User: The target is a DUF35 domain-containing protein from Erysipelotrichaceae.

Target sequence: MKRYTKNNHPVQKCHATVIGTSEQSYTPVPGYEPSRPLYEIQFETPDGPISFEVSRFAFPLLESGMKGELVWQGPDIISFEPWIQ

Starting nanobody, numbered sequentially rather than by an antibody scheme: QVQLQESGGGLVQAGGSLRLSCTTSGFTSSIIAISWFRQAPGEEREFVGAIRWSGRVIDYADSVEGRFTISRDNAKNTFYLQMNSLKTEDTAVYYCARLVVVRADGLREPNFDVWGQGTQVTVSS

In silico complex, binder last:
């Protein structure tokens, strides 16, 4: 049974493929700094596609076509470990 | 078993250049990235730069950007750190390390699982 906490989701694992990466930001007022970029990775899984917002530190490490073990909890990616092709 | 071996260190005068090599052997796992770190005496190990296994550079430390270049030899399992315009503050033991797992903090030192033995670079004035 799930507990009622901020991490009230089970840790989940599956084999997944990176199928999309995106970086998106906008500048709501000309001359202002753009909003913080949104970094997103889309994975194909046995249960269909799933996407996560990732940190600016993790985003450059992922690219389309990578296959491996995806680990996540609720909305949060924990890790992605590629395996030998 | 995976091994990394650095080579090419030595003594060089300030303003000079030096190329380090990181040779990889025994790979049985996918690699996300190879990174260079350095450690001066009494200091913490410092990130220098990283390159994706595919050959695309990920990042350089601000202190070396514009002076150092990381590259890969596609024909060999070898990565290079070309160091130009060397300064005395670049004196350190240089390490290469591999990354095989992506975590939220990215290129932080604890995420690297295999390290070379290190090669000494000494820059004299």
């Amino acid at each position: 049974m799930k507990r009622y906490t901020k991490n009230n989701h089970p840790v989940q694992k599956c084999h997944a493929t990176v199928i999309g990466t995106s970086e998106q930001s906008y500048t709501p007022v000309p001359g202002y700094e753009p909003s913080r970029p949104l970094y997103e990775i889309q994975f194909e899984t046995p249960d269909g596609p799933i996407s996560f917002e990732v940190s600016r530190f993790a985003f450059p490490l992922l690219e389309s076509g990578m296959k491996g073990e995806l680990v996540w909890q609720g909305p949060d990616i924990i890790s992605f470990e590629p395996w030998i092709q | 078993q995976v091994q990394l071996q650095e080579s090419g260190g030595g003594l060089v005068q300030a303003g000079g250049s030096l190329r380090l090599s990181c040779t990889t052997s025994g790979f049985t796992s996918s690699i996300i990235a190879i990174s260079w770190f350095r450690q001066a005496p009494g200091e913490e190990r410092e990130f220098v730069g990283a390159i994706r296994w595919s050959g695309r550079v990920i990042d350089y430390a601000d202190s070396v950007e514009g002076r150092f270049t990381i590259s890969r030899d596609n024909a060999k399992n070898t990565f290079y750190l070309q160091m130009n315009s060397l300064k005395t503050e670049d004196t350190a033991v240089y390490y290469c390390a591999r990354l095989v797992v992506v975590r939220a903090d990215g290129l932080r030192e604890p995420n690297f699982d295999v390290w070379g033995q290190g090669t000494q670079v000494t820059v004299s004035s």

All structures and binding outcomes here are computed predictions, not measurements.

The first round puts alanine in place of the binder's Val101, a CDR3 residue resting against target Glu81. How would that change engagement with the target?

Expert: It greatly weakens predicted engagement, so the starting design remains the reference, the best so far. No reliable binding pose emerges. Alanine probably falls short of the surface that valine's branched side chain covers.

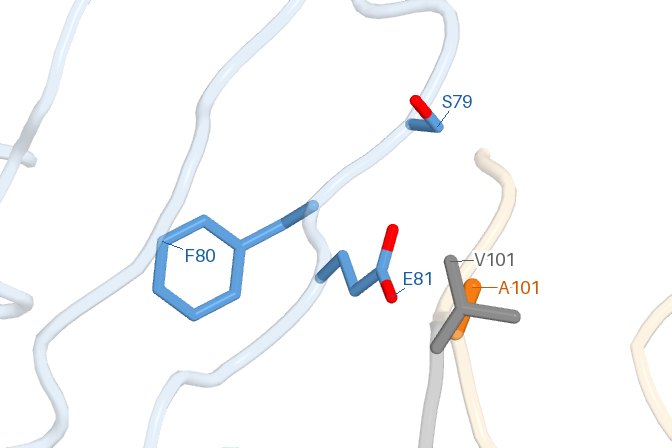
Alanine in place of Val101 near target Ser79, Phe80 and Glu81, with the old side chain gray, the new one orange and target residues blue. In every panel, a dashed line is a polar contact in that particular model; the discussion ignores those that don't recur across predictions.

User: Ile58 in CDR2 lies against target Pro60. Is binding up, down or flat with leucine in its place?

Expert: Sharply down in the prediction, with the binder's placement uncertain. The two side chains are the same size, so the fit against the proline ring may depend on where they branch.

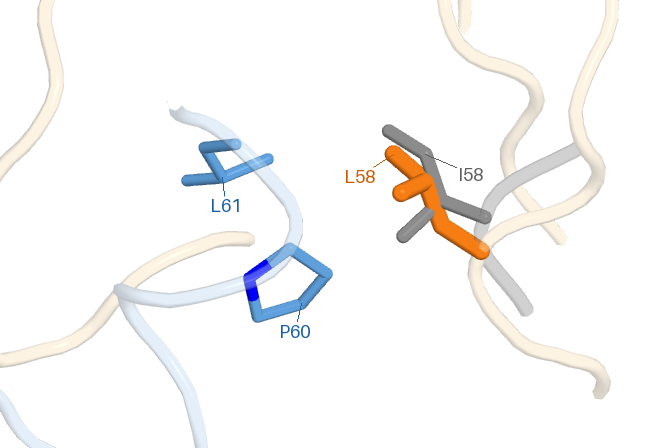
Leucine in place of Ile58, with target Pro60 and Leu61.

User: Val102 in CDR3 contacts target Ala58, Leu61 and Leu62, and its backbone hydrogen-bonds to that of Phe80. Is glutamine in its place an upgrade or a downgrade?

Expert: A large predicted downgrade, without a trustworthy pose. A longer, polar side chain likely suits this hydrophobic patch poorly.

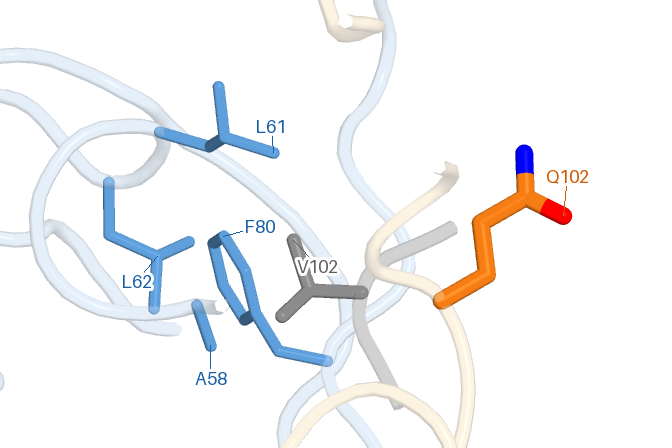
Glutamine in place of Val102, with target Ala58, Leu61, Leu62 and Phe80.

User: Leu99 in CDR3 also meets target Leu61. How would phenylalanine in its place change engagement?

Expert: Modelled engagement becomes much weaker, and the complex is poorly defined. Both residues are hydrophobic, which suggests that the rigid ring has an unsuitable size or shape.

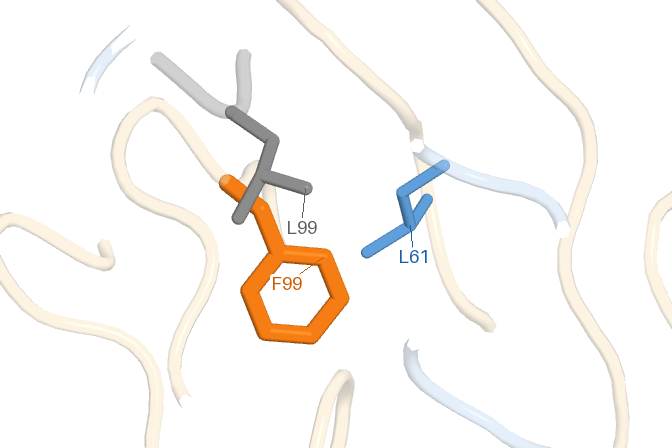
Phenylalanine in place of Leu99, with target Leu61.

User: Thr28 in CDR1 only grazes target Ile84. Up, down or flat with tryptophan in its place?

Expert: Predicted binding is far down, with no dependable pose. Tryptophan may be too bulky here, though so light an original contact explains little.

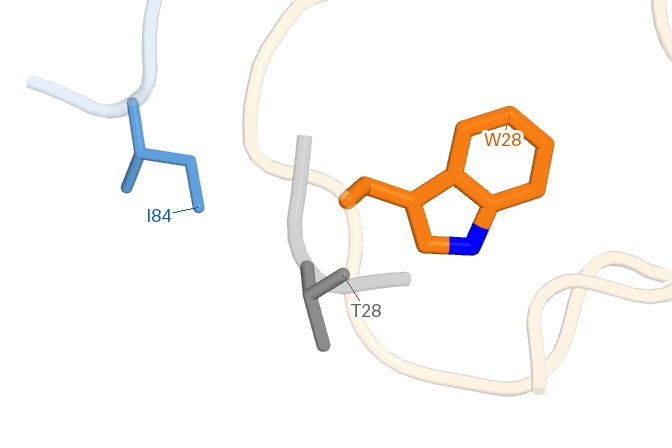
Tryptophan in place of Thr28 near target Ile84, with the variant laid onto the earlier design's pose.

User: Is aspartate in place of Val101, the binder residue against target Glu81, an upgrade or a downgrade?

Expert: A large downgrade in computed binding, and the pose is unresolved. Aspartate gives up valine's nonpolar surface and could also repel the glutamate.

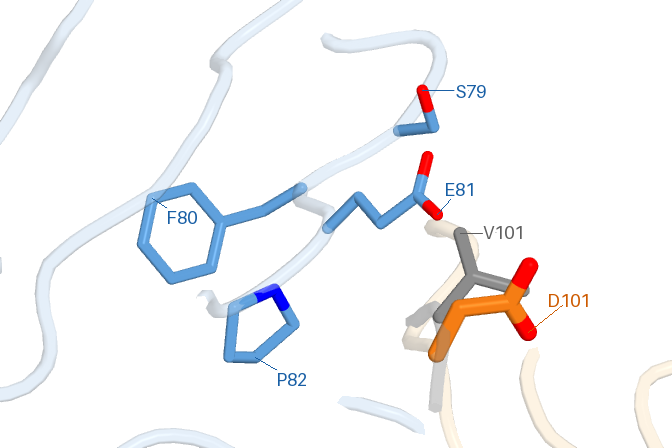
Aspartate in place of Val101, with target Ser79, Phe80, Glu81 and Pro82.

User: Ser29 in CDR1 brushes target Ile84. How would isoleucine in its place change engagement?

Expert: It is predicted to weaken engagement severely. The binder cannot be placed with confidence, so there is no evidence of a new hydrophobic contact. The loop may need something small or polar here.

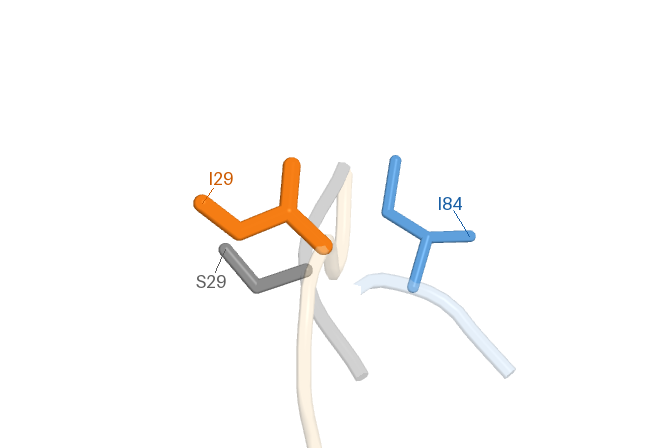
Isoleucine in place of Ser29, with target Ile84.

User: Arg56 in CDR2 forms a salt bridge with target Glu63. Up, down or flat with lysine in its place?

Expert: Down in the prediction, though less steeply than in the earlier rounds. The pose is again uncertain. Lysine keeps the charge, so arginine's reach and broader hydrogen-bonding group probably matter.

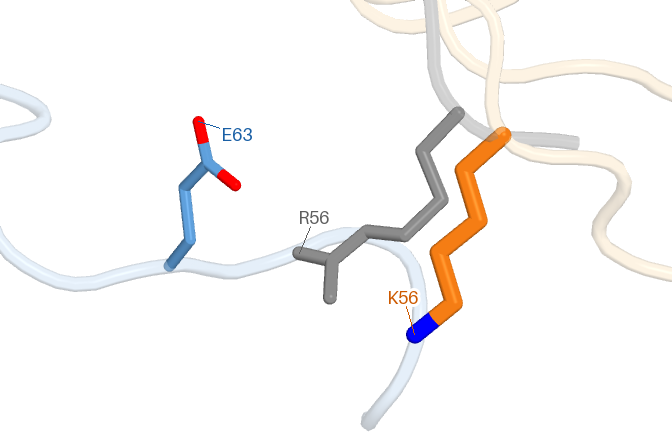
Lysine in place of Arg56, with target Glu63.

User: Is tyrosine in place of the binder's Val101, beside target Glu81, an upgrade or a downgrade?

Expert: A large predicted downgrade, with no settled pose. Smaller, acidic and aromatic replacements all fare badly, suggesting that valine's compact, branched shape is what fits.

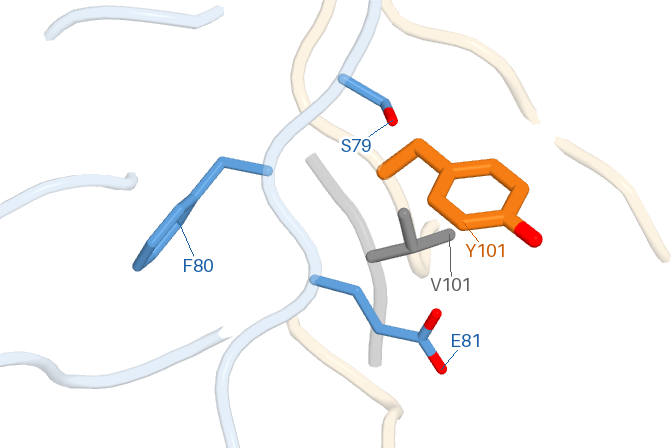
Tyrosine in place of Val101, with target Ser79, Phe80 and Glu81.

User: Its CDR3 neighbor Val100 makes only glancing contact with target Glu81 and Pro82. How would alanine in its place change engagement?

Expert: It strengthens predicted engagement, and this variant becomes the reference. Ala100 touches the same residues just as lightly. Elsewhere, binder Ser29 and Ile31 gain backbone hydrogen bonds to target Gln85, and binder Arg52 settles against target Leu61, while binder Val102 loses target Ala58. The smaller side chain may let the loops seat differently.

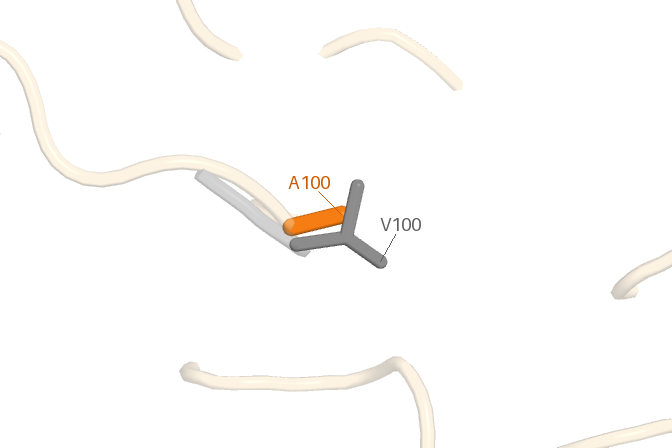
Alanine in place of Val100, with no target residue close enough to draw.

User: With Ala100 carried forward, the next mutation is leucine in place of Ala33, a CDR1 residue that just reaches target Leu61. Up, down or flat?

Expert: Far down, as modelled, and no credible pose remains. Several binder side chains already surround Leu61, so leucine may crowd them.

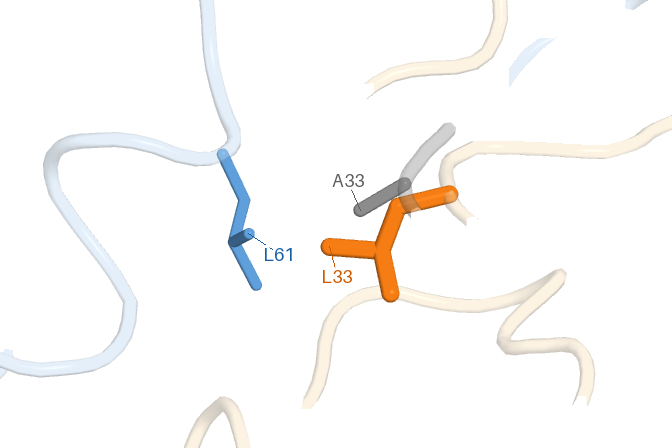
Leucine in place of Ala33, with target Leu61.

User: Glu109 in CDR3 has no consistent contact with the target. Is serine in its place an upgrade or a downgrade?

Expert: A predicted downgrade. Serine makes no lasting contact either. Binder Arg52 gains a hydrogen bond to target Leu61's backbone and binder Ile58 meets that leucine, but binder Ile32 leaves it, and the CDR1 bonds to target Gln85 disappear. The effect seems indirect, perhaps through the shape of CDR3.

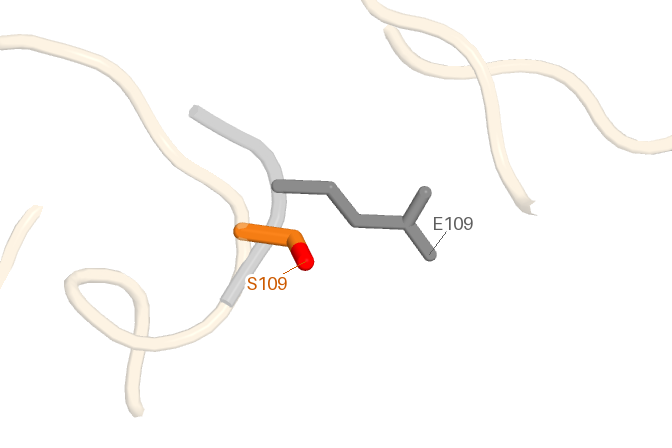
Serine in place of Glu109, with no target residue near enough to show.

User: Arg52 in CDR2 lies against target Leu61 and Glu63, forming a salt bridge with the latter. How would methionine in its place change engagement?

Expert: It strengthens modelled engagement, so Met52 joins Ala100 in the reference. Methionine keeps the packing without the salt bridge. Binder Ser54 now hydrogen-bonds to target Glu63, binder Val102 regains target Ala58, and binder Ile32 trades target Leu61 for Met66. The CDR1 bonds to target Gln85 are lost. A flexible, nonpolar chain plausibly suits Leu61 better, while Glu63 still has polar partners.

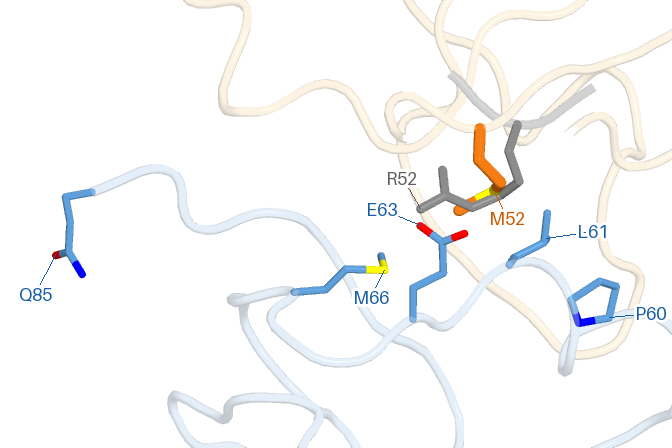
Methionine in place of Arg52, with target Pro60, Leu61, Glu63, Met66 and Gln85.

User: Up, down or flat with glutamate in place of Ser54, the CDR2 residue now hydrogen-bonded to target Glu63?

Expert: Predicted binding is down. The mutation sets a negative charge close to Glu63, so repulsion is the likely cause. Binder Ala104 gains a backbone-to-backbone hydrogen bond with target Ser55, but binder Ile32, Met52 and Val102 lose their respective contacts with target Met66, Glu63 and Ala58.

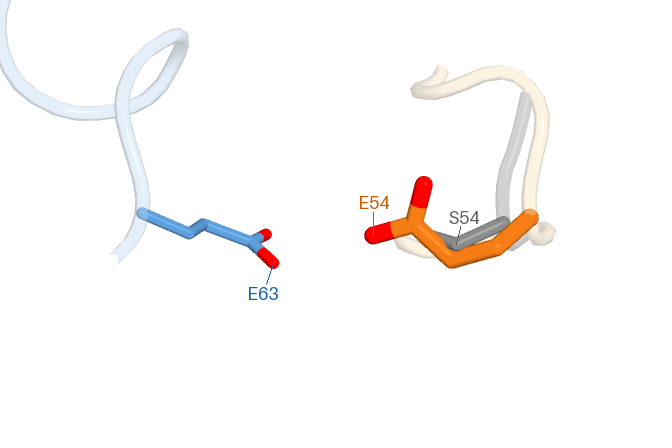
Glutamate in place of Ser54 near target Glu63, with the old binder laid onto the new pose.

User: Ser30 in CDR1 skims target Pro82. Is tyrosine in its place an upgrade or a downgrade?

Expert: A predicted upgrade, and the reference now carries Tyr30, Met52 and Ala100. Tyrosine rests against target Pro82 and Trp83, probably helping by covering surface that serine is too short to reach.

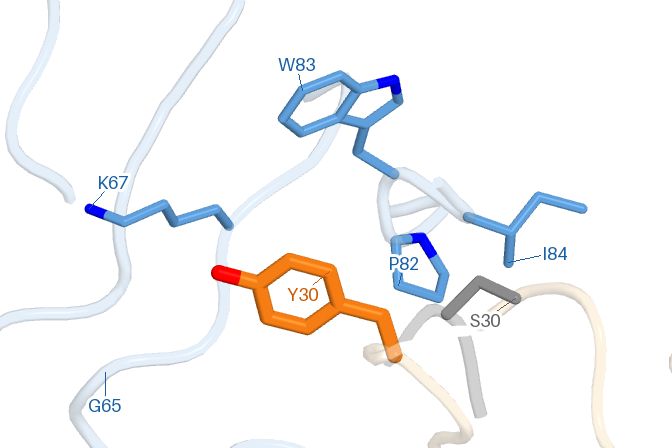
Tyrosine in place of Ser30, with target Gly65, Lys67, Pro82, Trp83 and Ile84.

User: Asp105 in CDR3 has only a faint contact with target Phe57. How would valine in its place change engagement?

Expert: It greatly weakens computed engagement. Valine finds no stable contact with the target. Losing so slight a touch does not explain the drop; aspartate may instead support the loop's conformation.

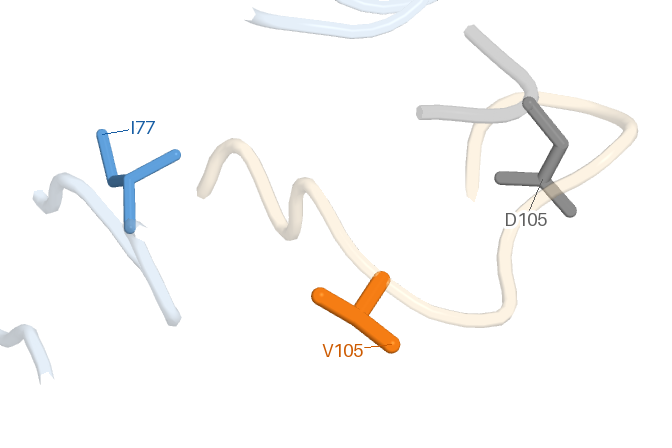
Valine in place of Asp105, with target Ile77 and the old binder laid onto the new pose.

User: Up, down or flat with arginine in place of the binder's Tyr30, which sits against target Pro82 and Trp83?

Expert: About flat in the prediction, so the reference keeps tyrosine. Arginine lies along target Trp83 and Ile84 and hydrogen-bonds to the Trp83 backbone. These contacts apparently make up for leaving Pro82, suggesting that reach matters more than an aromatic ring.

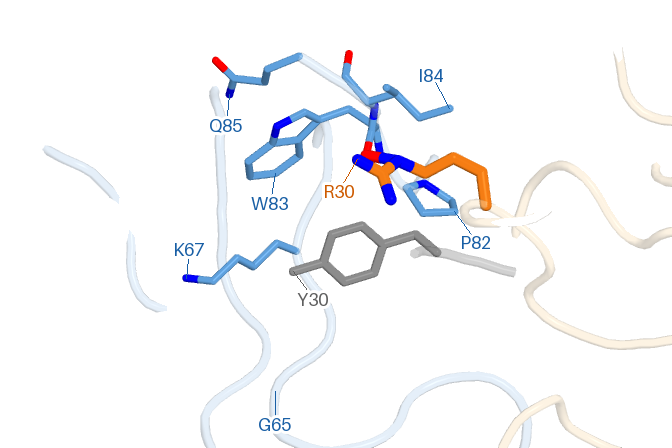
Arginine in place of Tyr30, with target residues including Pro82, Trp83 and Ile84.

User: Is tyrosine in place of the binder's Asp105, which lightly touches target Phe57, an upgrade or a downgrade?

Expert: A large predicted downgrade. Tyrosine also only grazes Phe57, so the contacts offer no explanation. Together with the valine result, this hints that aspartate's charge or its ability to shape a turn matters.

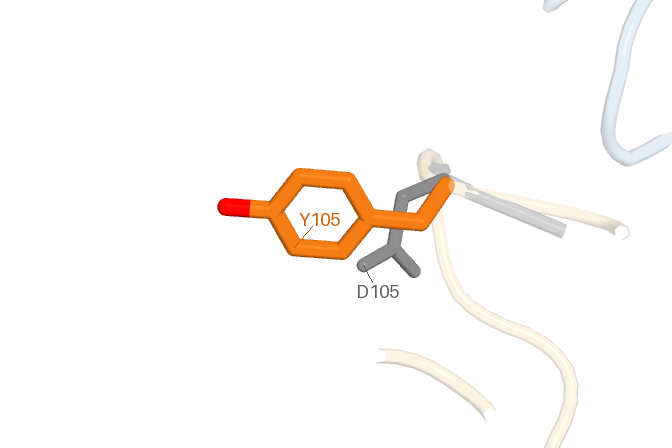
Tyrosine in place of Asp105, with no target residue close enough to draw.

User: Which design is best overall?

Expert: The one with tyrosine in place of Ser30, methionine in place of Arg52 and alanine in place of Val100. Its predicted binding is far better than the starting design's, and its interface is modelled with confidence.

Final sequence: QVQLQESGGGLVQAGGSLRLSCTTSGFTSYIIAISWFRQAPGEEREFVGAIMWSGRVIDYADSVEGRFTISRDNAKNTFYLQMNSLKTEDTAVYYCARLAVVRADGLREPNFDVWGQGTQVTVSS

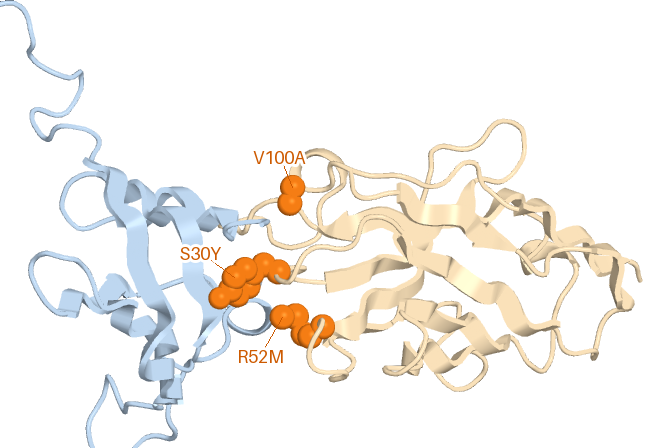
The whole final complex, with the target pale blue, the binder pale orange and the side chains that differ from the start as orange spheres.

User: What does this target want from a binder?

Expert: The predictions favor closely fitted, nonpolar side chains around target Leu61, supplied by binder Met52, Ile58, Leu99, Val102 and Leu107. They favor valine at binder positions 101 and 102, along the target strand carrying Phe80 and Glu81, with a small residue at 100. Backbone hydrogen bonds link binder Val102 to target Phe80 and binder Ala104 to target Ser55.

Target Glu63 is best served, among the variants tried, by a hydrogen bond from binder Ser54 and a salt bridge from binder Arg56, which also bonds to target Pro60's backbone. In CDR1, Ile32 meets target Pro82, and a long side chain at 30, either tyrosine or arginine, reaches target Trp83.

The predictions disfavor negative charge beside target Glu63 or Glu81, glutamine in the hydrophobic patch, and added bulk at binder positions 28, 29, 33 and 99. Even conservative swaps at binder Arg56 and Ile58 lower expected binding, and binder Asp105 and Glu109 appear worth keeping although they make little or no contact with the target.